# Swapping side chains on a nanobody against RpiR

A tyrosine sits in a loop of RpiR, an HTH-type transcriptional regulator from Clostridia, at one side of a patch that mixes greasy side chains with polar ones. That patch was the site of this run, in which a script tried swaps on a 123-residue nanobody, always building on the best design so far, the current lead. All structures and outcomes here came from a prediction model, so real binding may differ.

The target, possibly one domain of the full protein: MTIFDTIEKNRKFLNKNENYLLKYILENIEKVSNMRIQDLSKETFTSTATIVRFCNKLSYSGYSEFKANLRNSIDRENNHKKISDNMFLFDDIAKTKDLINDSLIDEVISIIHDAEKIDFYGEGSSKDVCIDISRKFHLVEKNCRYFNDSSIMYSTASDLDSKTLIIAISMSGETSQVIKAVNIAKTRGCRIICVTSVGYNTLANLSDKCLFIFSSEYEINNIKFKSRVTANAIMEYVFFRYLDKYL

The starting nanobody: QVQLVETGGGLVQAGGSLRLSCAASGSTFSNYSMGWFRQAPGKEREFVATITFIGSIIYYADSVKGRFTISRDNGKNMVYLQMHSLKPEDTAIYYCAASTQFGGIFQHLYDYWGQGTQVTVSS

Predicted starting complex, target first:
Amino acid sequence: MTIFDTIEKNRKFLNKNENYLLKYILENIEKVSNMRIQDLSKETFTSTATIVRFCNKLSYSGYSEFKANLRNSIDRENNHKKISDNMFLFDDIAKTKDLINDSLIDEVISIIHDAEKIDFYGEGSSKDVCIDISRKFHLVEKNCRYFNDSSIMYSTASDLDSKTLIIAISMSGETSQVIKAVNIAKTRGCRIICVTSVGYNTLANLSDKCLFIFSSEYEINNIKFKSRVTANAIMEYVFFRYLDKYL
Amino acid sequence: QVQLVETGGGLVQAGGSLRLSCAASGSTFSNYSMGWFRQAPGKEREFVATITFIGSIIYYADSVKGRFTISRDNGKNMVYLQMHSLKPEDTAIYYCAASTQFGGIFQHLYDYWGQGTQVTVSS
Repeated sequence: MTIFDTIEKNRKFLNKNENYLLKYILENIEKVSNMRIQDLSKETFTSTATIVRFCNKLSYSGYSEFKANLRNSIDRENNHKKISDNMFLFDDIAKTKDLINDSLIDEVISIIHDAEKIDFYGEGSSKDVCIDISRKFHLVEKNCRYFNDSSIMYSTASDLDSKTLIIAISMSGETSQVIKAVNIAKTRGCRIICVTSVGYNTLANLSDKCLFIFSSEYEINNIKFKSRVTANAIMEYVFFRYLDKYL
Repeated sequence: QVQLVETGGGLVQAGGSLRLSCAASGSTFSNYSMGWFRQAPGKEREFVATITFIGSIIYYADSVKGRFTISRDNGKNMVYLQMHSLKPEDTAIYYCAASTQFGGIFQHLYDYWGQGTQVTVSS
């Protein structure tokens, strides 16, 4: 039950002065969440005793508890605003577009074309990106695969040679299974292309070419996840540019 | 092949300011993301700042954030590093770097490098 639900449940028990106080609080939520009781008393011409009784009528032990719950509701709403801004996905796509150019994509598709084999590394939601792009490249007869089992991924990496291209996909760039496989593949002379987020990460540091993306994390009701939309978008763009050049 | 030439280095007192410039030639400048790196004597080269192809995205090393500003002028084929509040620890050779990909903070992703310009900050 949020503080606003509690307010609506108990609003009928407030007198005229308490409704005036409530109106001020609702019109100045963020300001009040940082106010001392003395400052609120001054601003509303309401005694501190009256403010405490108001909080008690709303089932809070006092002003400190009321203010803490008001702050928590603001923090929750700000997180939901971030997620409910339906433009964040399109903002990520636009920013990701700014990280690429035609010269980069031409280099990547040339490396893909010249490779005898392509091994895609990815775990969790990044594995789904690997599945999708490997299917697309199979349609144009590229010899490529992805892995469901990390032990098979490691053992396969141990037998590679420089004719195999690794495309490693990790939004954090810190996925331990992917990093382990990449390190093994590097000892075999494989060229490494990554798809990962901007900023410091291990995967980018290990890679010969990087397709950097933006991937915002969002949280709804304490459930966190990262969208894979920009990783899918850049891999699909690479595929279409490959078709345009080589088919 | 892009060629990069840095200018604007020199001796400055602590707390002072310098502006480094990097002139690019020999290729279409807007095809390159740009970075500044530095190397102090006896240390490995380290990242300072990076800027994307059109300047929409910028990153700084934590040690220079708030004091240094990277910018670019694609019309003049220039990238700049404005340095304020300089410290003796900022003493290094500063290198301009270019990449056909977004090189970001990773020096190995930059293919073209200038000769460097010396910055010396006295106490």

Residues are numbered sequentially along each chain, without an antibody numbering scheme. Swaps always refer to the binder.

At the start, the binder's CDR2 lay against target K95, L99, N101, V198 and F214. Its CDR3 covered the tyrosine, target Y200, and reached across to target L104, A204, N205, C210 and F212.

## Trial 1: F53H

F53H left the prediction essentially unchanged. The phenylalanine, in CDR2, had rested against target N101, while the smaller, more polar histidine only grazed target I100 and N101. That contact apparently counted for little at this stage, and the starting design remained the current lead.

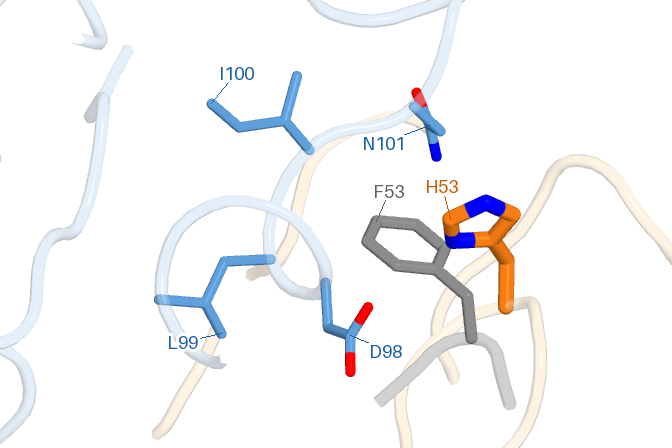
F53H beside target D98, L99, I100 and N101, with the old side chain gray, the new one orange and target residues blue. Here and below, any dashes link polar atoms that lie close in one sampled model; a bond that most other predictions lack is treated as absent in the text.

## Trial 2: N31S and T52I

Together, N31S and T52I brought a predicted loss. Binder N31 in CDR1 had brushed target N101, and T52 in CDR2 had brushed target D98 and L99. The variant could not be placed on the target with confidence, so there were no reliable new contacts to read, and neither swap could be singled out. Both were dropped.

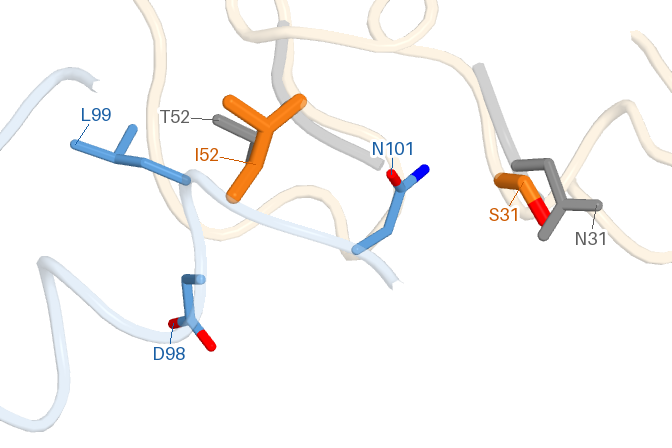
T52I and N31S near target D98, L99 and N101, with the variant laid onto the earlier design's pose.

## Trial 3: F53K and F106L

The pairing of F53K and F106L came out about level with the current lead. In CDR3, F106 had spread across target G199, Y200, A204, N205 and F212, but leucine reached only A204 and N205. Binder H108 also lost its hydrogen bonds to the target backbone at A204 and S207.

CDR2, meanwhile, picked up contacts. K53 traded target N101 for contact with D98 and a hydrogen bond to the backbone of I100, and binder T52 and I54 both hydrogen-bonded to D98. One loop may have made up for the other. Neither swap was kept.

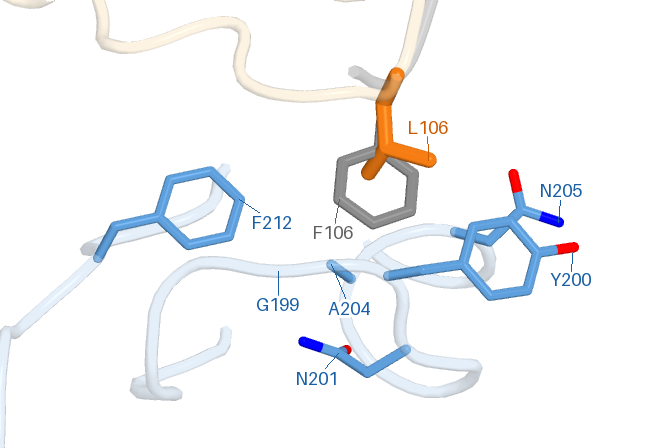
F106L with target G199, Y200, N201, A204, N205 and F212.

## Trial 4: T52N

T52N produced a predicted gain. Where threonine had only skimmed target D98 and L99, asparagine formed a hydrogen bond to the backbone of D98. Its amide reaches farther than threonine's hydroxyl, which probably let it turn a loose approach into a specific contact. This design became the current lead.

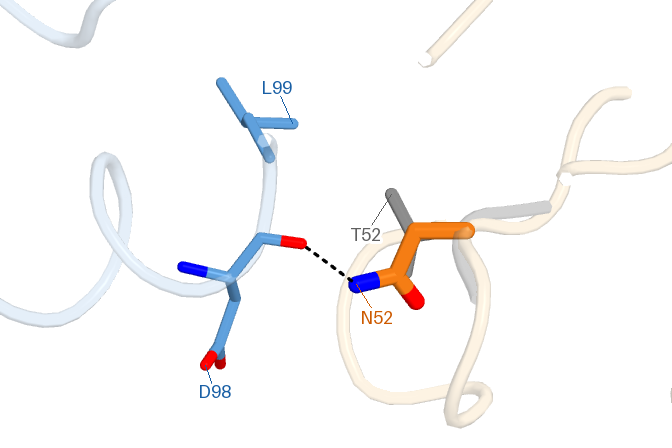
T52N next to target D98 and L99.

## Trial 5: F102L

With F102L came a predicted loss. The phenylalanine, in CDR3, had bridged target L99 and F212. Leucine kept L99 and touched V198, but no longer reached F212.

New contacts appeared elsewhere, from binder I54 to target D98, T100 to target E107, and H108 to the backbone of target N205, without making up the difference. A broad aromatic ring seems to have filled this hydrophobic space better than a branched chain, and F102 stayed.

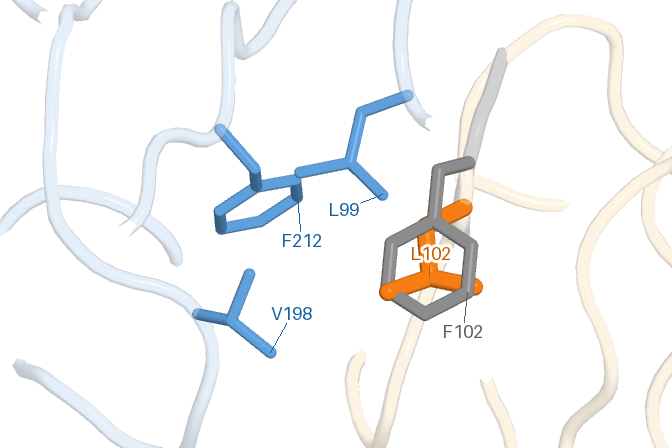
F102L among target L99, V198 and F212.

## Trial 6: I57L and F106W

Combining I57L and F106W led to a large predicted loss. In CDR2, leucine kept isoleucine's contacts with target D98, L99 and F214 but lost K95. In CDR3, tryptophan kept phenylalanine's contacts with target Y200, A204, N205 and F212 and added N201.

Such modest changes do not explain so steep a drop. The bulkier ring or the altered branching may have fitted poorly, but the trial could not separate them. Both were discarded.

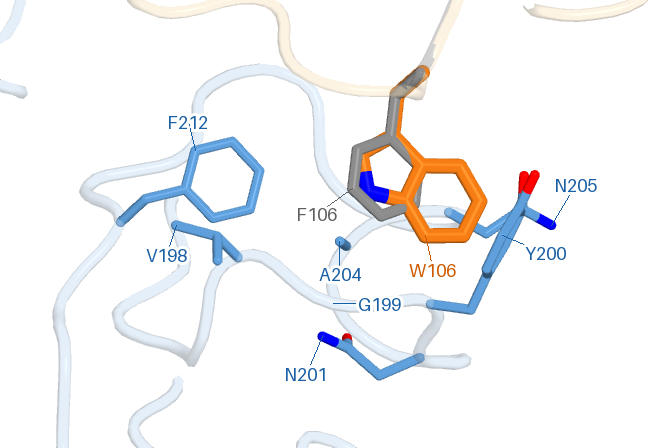
F106W with target V198, G199, Y200, N201, A204, N205 and F212, the old binder laid onto the new pose.

## Trial 7: N31D

N31D made no appreciable difference to the prediction. In the current lead, binder N31 hydrogen-bonded to target N101 through its own backbone, and aspartate did the same. A main-chain bond need not depend on the side chain, which may be why the added charge was tolerated. The swap was not carried forward.

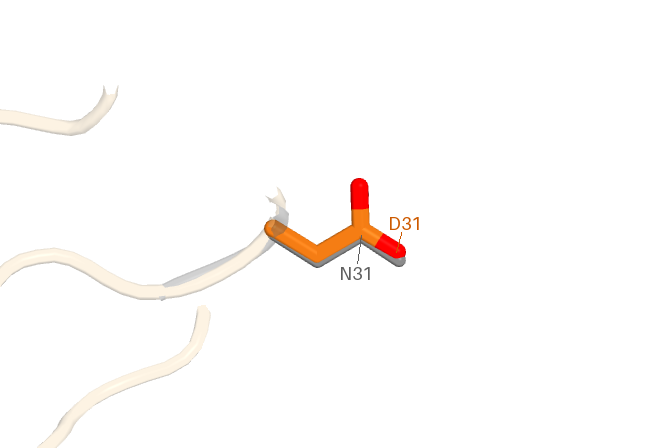
N31D, with the old binder laid onto the new pose and no target residue near enough to be drawn.

## Trial 8: M34V and G104L

M34V and G104L together delivered a predicted gain. Position 34 in CDR1 had no stable contact with the target as either methionine or valine. Binder G104 in CDR3 had none either, but leucine there settled against target V198, G199 and F212. Binder I54 also gained contact with target D98, and T100 with target S103 and L104.

Covering hydrophobic surface with the new leucine is the natural explanation, though an indirect effect of V34 cannot be excluded. Both swaps entered the current lead.

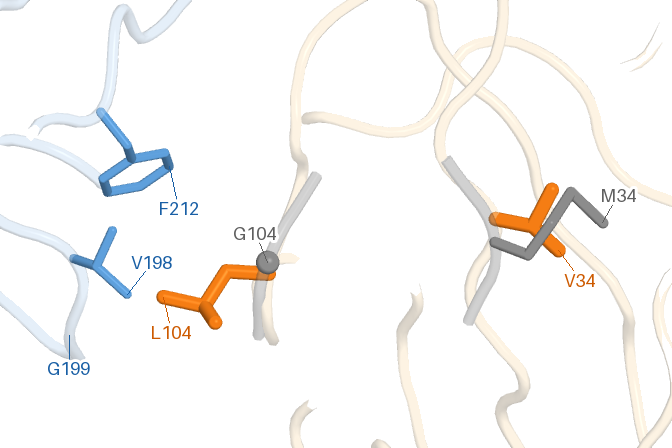
G104L and M34V, shown with target V198, G199 and F212.

## Trial 9: I105G

The outcome of I105G was a predicted gain. The isoleucine, in CDR3, had leaned against target Y200, whereas glycine hydrogen-bonded to that residue through its own backbone. Neighboring binder L104 gained contact with Y200 while giving up F212, and binder F53 gained contact with target D98.

Glycine takes up little room and allows backbone angles that isoleucine resists, so it plausibly let the loop nestle against the tyrosine. The swap joined the current lead.

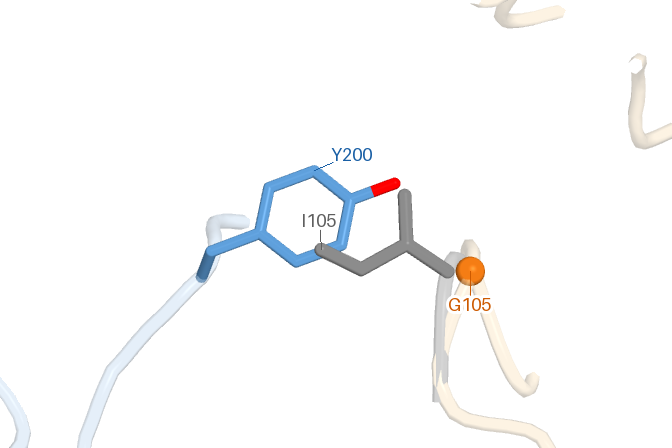
I105G beside target Y200.

## Trial 10: F53H and F106Y

Making F53H and F106Y together gave neither a predicted gain nor a loss. Binder F53 had by now been lying along target D98, L99, I100 and N101. Histidine kept the N101 contact and hydrogen-bonded to the backbone of D98 and I100.

Y106 retained the contacts with target Y200, A204, N205 and F212, touched G199, and added hydrogen bonds to the backbone of G199 and N201. Binder H108 lost its bond to the backbone of target N205. Polar groups must shed water to pair up, which may be why the extra hydrogen bonds bought nothing overall. The current lead stood.

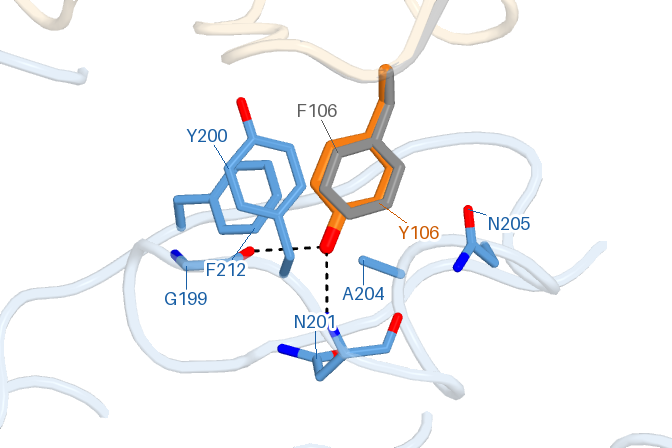
F106Y with target G199, Y200, N201, A204, N205 and F212.

## Trial 11: G103V

G103V caused a large predicted loss. The glycine, in CDR3, had only just reached target F212. Valine made fuller contact with that ring, but binder L109 lost its own contact with it. The branched side chain may have crowded out L109 or strained a turn that needed glycine's flexibility. G103 was retained.

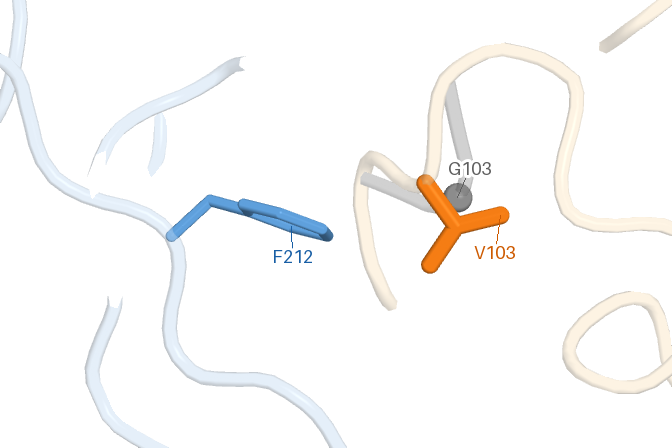
G103V next to target F212.

## Trial 12: L104K

A large predicted loss followed L104K. Binder L104 had sat snugly against target V198, G199 and Y200, and lysine made only glancing contact with them. A charged, flexible side chain probably suited this largely nonpolar surface poorly, since it offered no obvious partner for the charge. Leucine stayed in place.

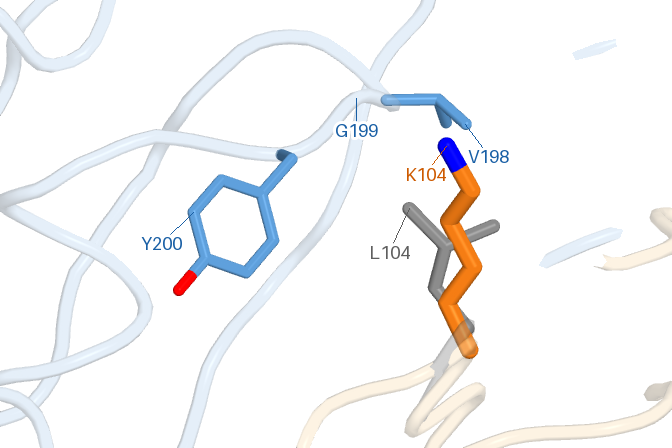
L104K by target V198, G199 and Y200.

## Trial 13: S56N

The prediction held steady with S56N. The serine, in CDR2, already hydrogen-bonded to target D98. Asparagine preserved that bond and added some close contact with the same residue. Either small polar side chain appeared able to do the job, and the current lead kept serine.

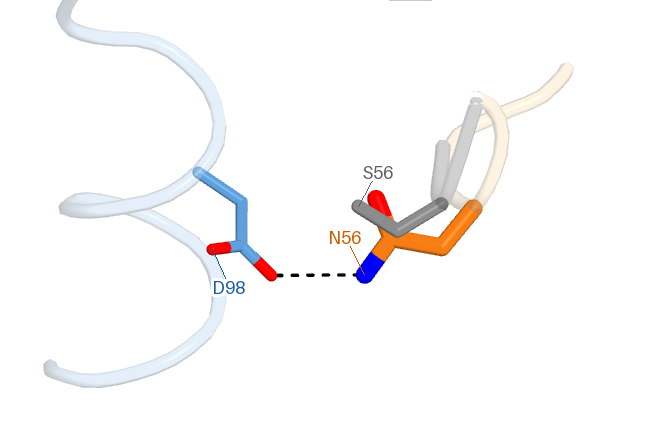
S56N beside target D98.

## Trial 14: N31V

N31V was neutral in the prediction. Valine maintained the hydrogen bond from the binder's backbone to target N101, just as aspartate had. With neutral polar, acidic and hydrophobic residues faring alike, this contact seemed to depend on the main chain. The swap was not adopted.

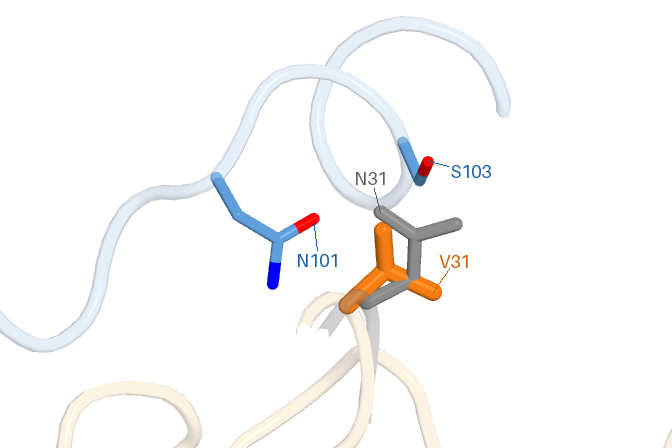
N31V with target N101 and S103.

## The final design

The best design overall came from trial 9 and carried M34V, T52N, G104L and I105G. It showed a large predicted gain over the start, with a confidently modelled interface.

Its sequence: QVQLVETGGGLVQAGGSLRLSCAASGSTFSNYSVGWFRQAPGKEREFVATINFIGSIIYYADSVKGRFTISRDNGKNMVYLQMHSLKPEDTAIYYCAASTQFGLGFQHLYDYWGQGTQVTVSS

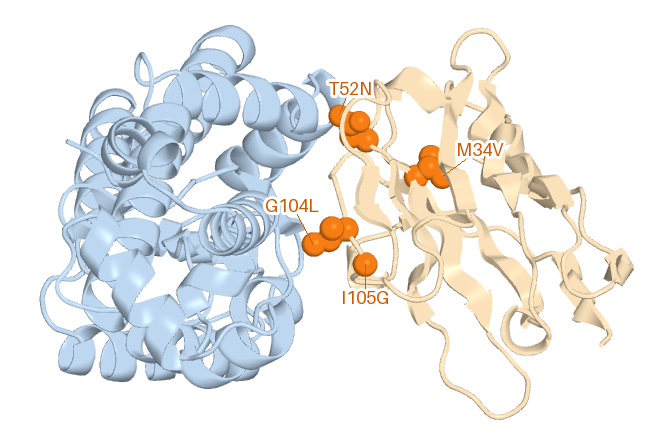
The final complex, with the target pale blue, the binder pale orange and side chains that differ from the start as orange spheres.

## What this target wants from a binder

The predictions favor hydrophobic cover over target L99, V198, Y200 and F212. That meant phenylalanine at binder 102 and leucine at 104, with L109 against target C210 and F212. Binder F106 and I57 filled out the interface, though neither was varied alone. Within CDR3, glycine was preferred at both 103 and 105.

Around that core, the predictions favor well-placed hydrogen bonds: asparagine at binder 52 to the backbone of target D98, and a small polar residue at 56 for the same aspartate. Binder T100 and H108, never varied, bonded to target N101 and E107 and to the backbone of A204, N205 and S207, respectively. Binder positions 31 and 53 looked more forgiving.

The changes to avoid, going by the predictions, are lysine at binder 104, valine at 103, leucine at 102, and the pairings of I57L with F106W and N31S with T52I. Extra contacts alone did not guarantee a predicted gain, particularly when an existing one was lost.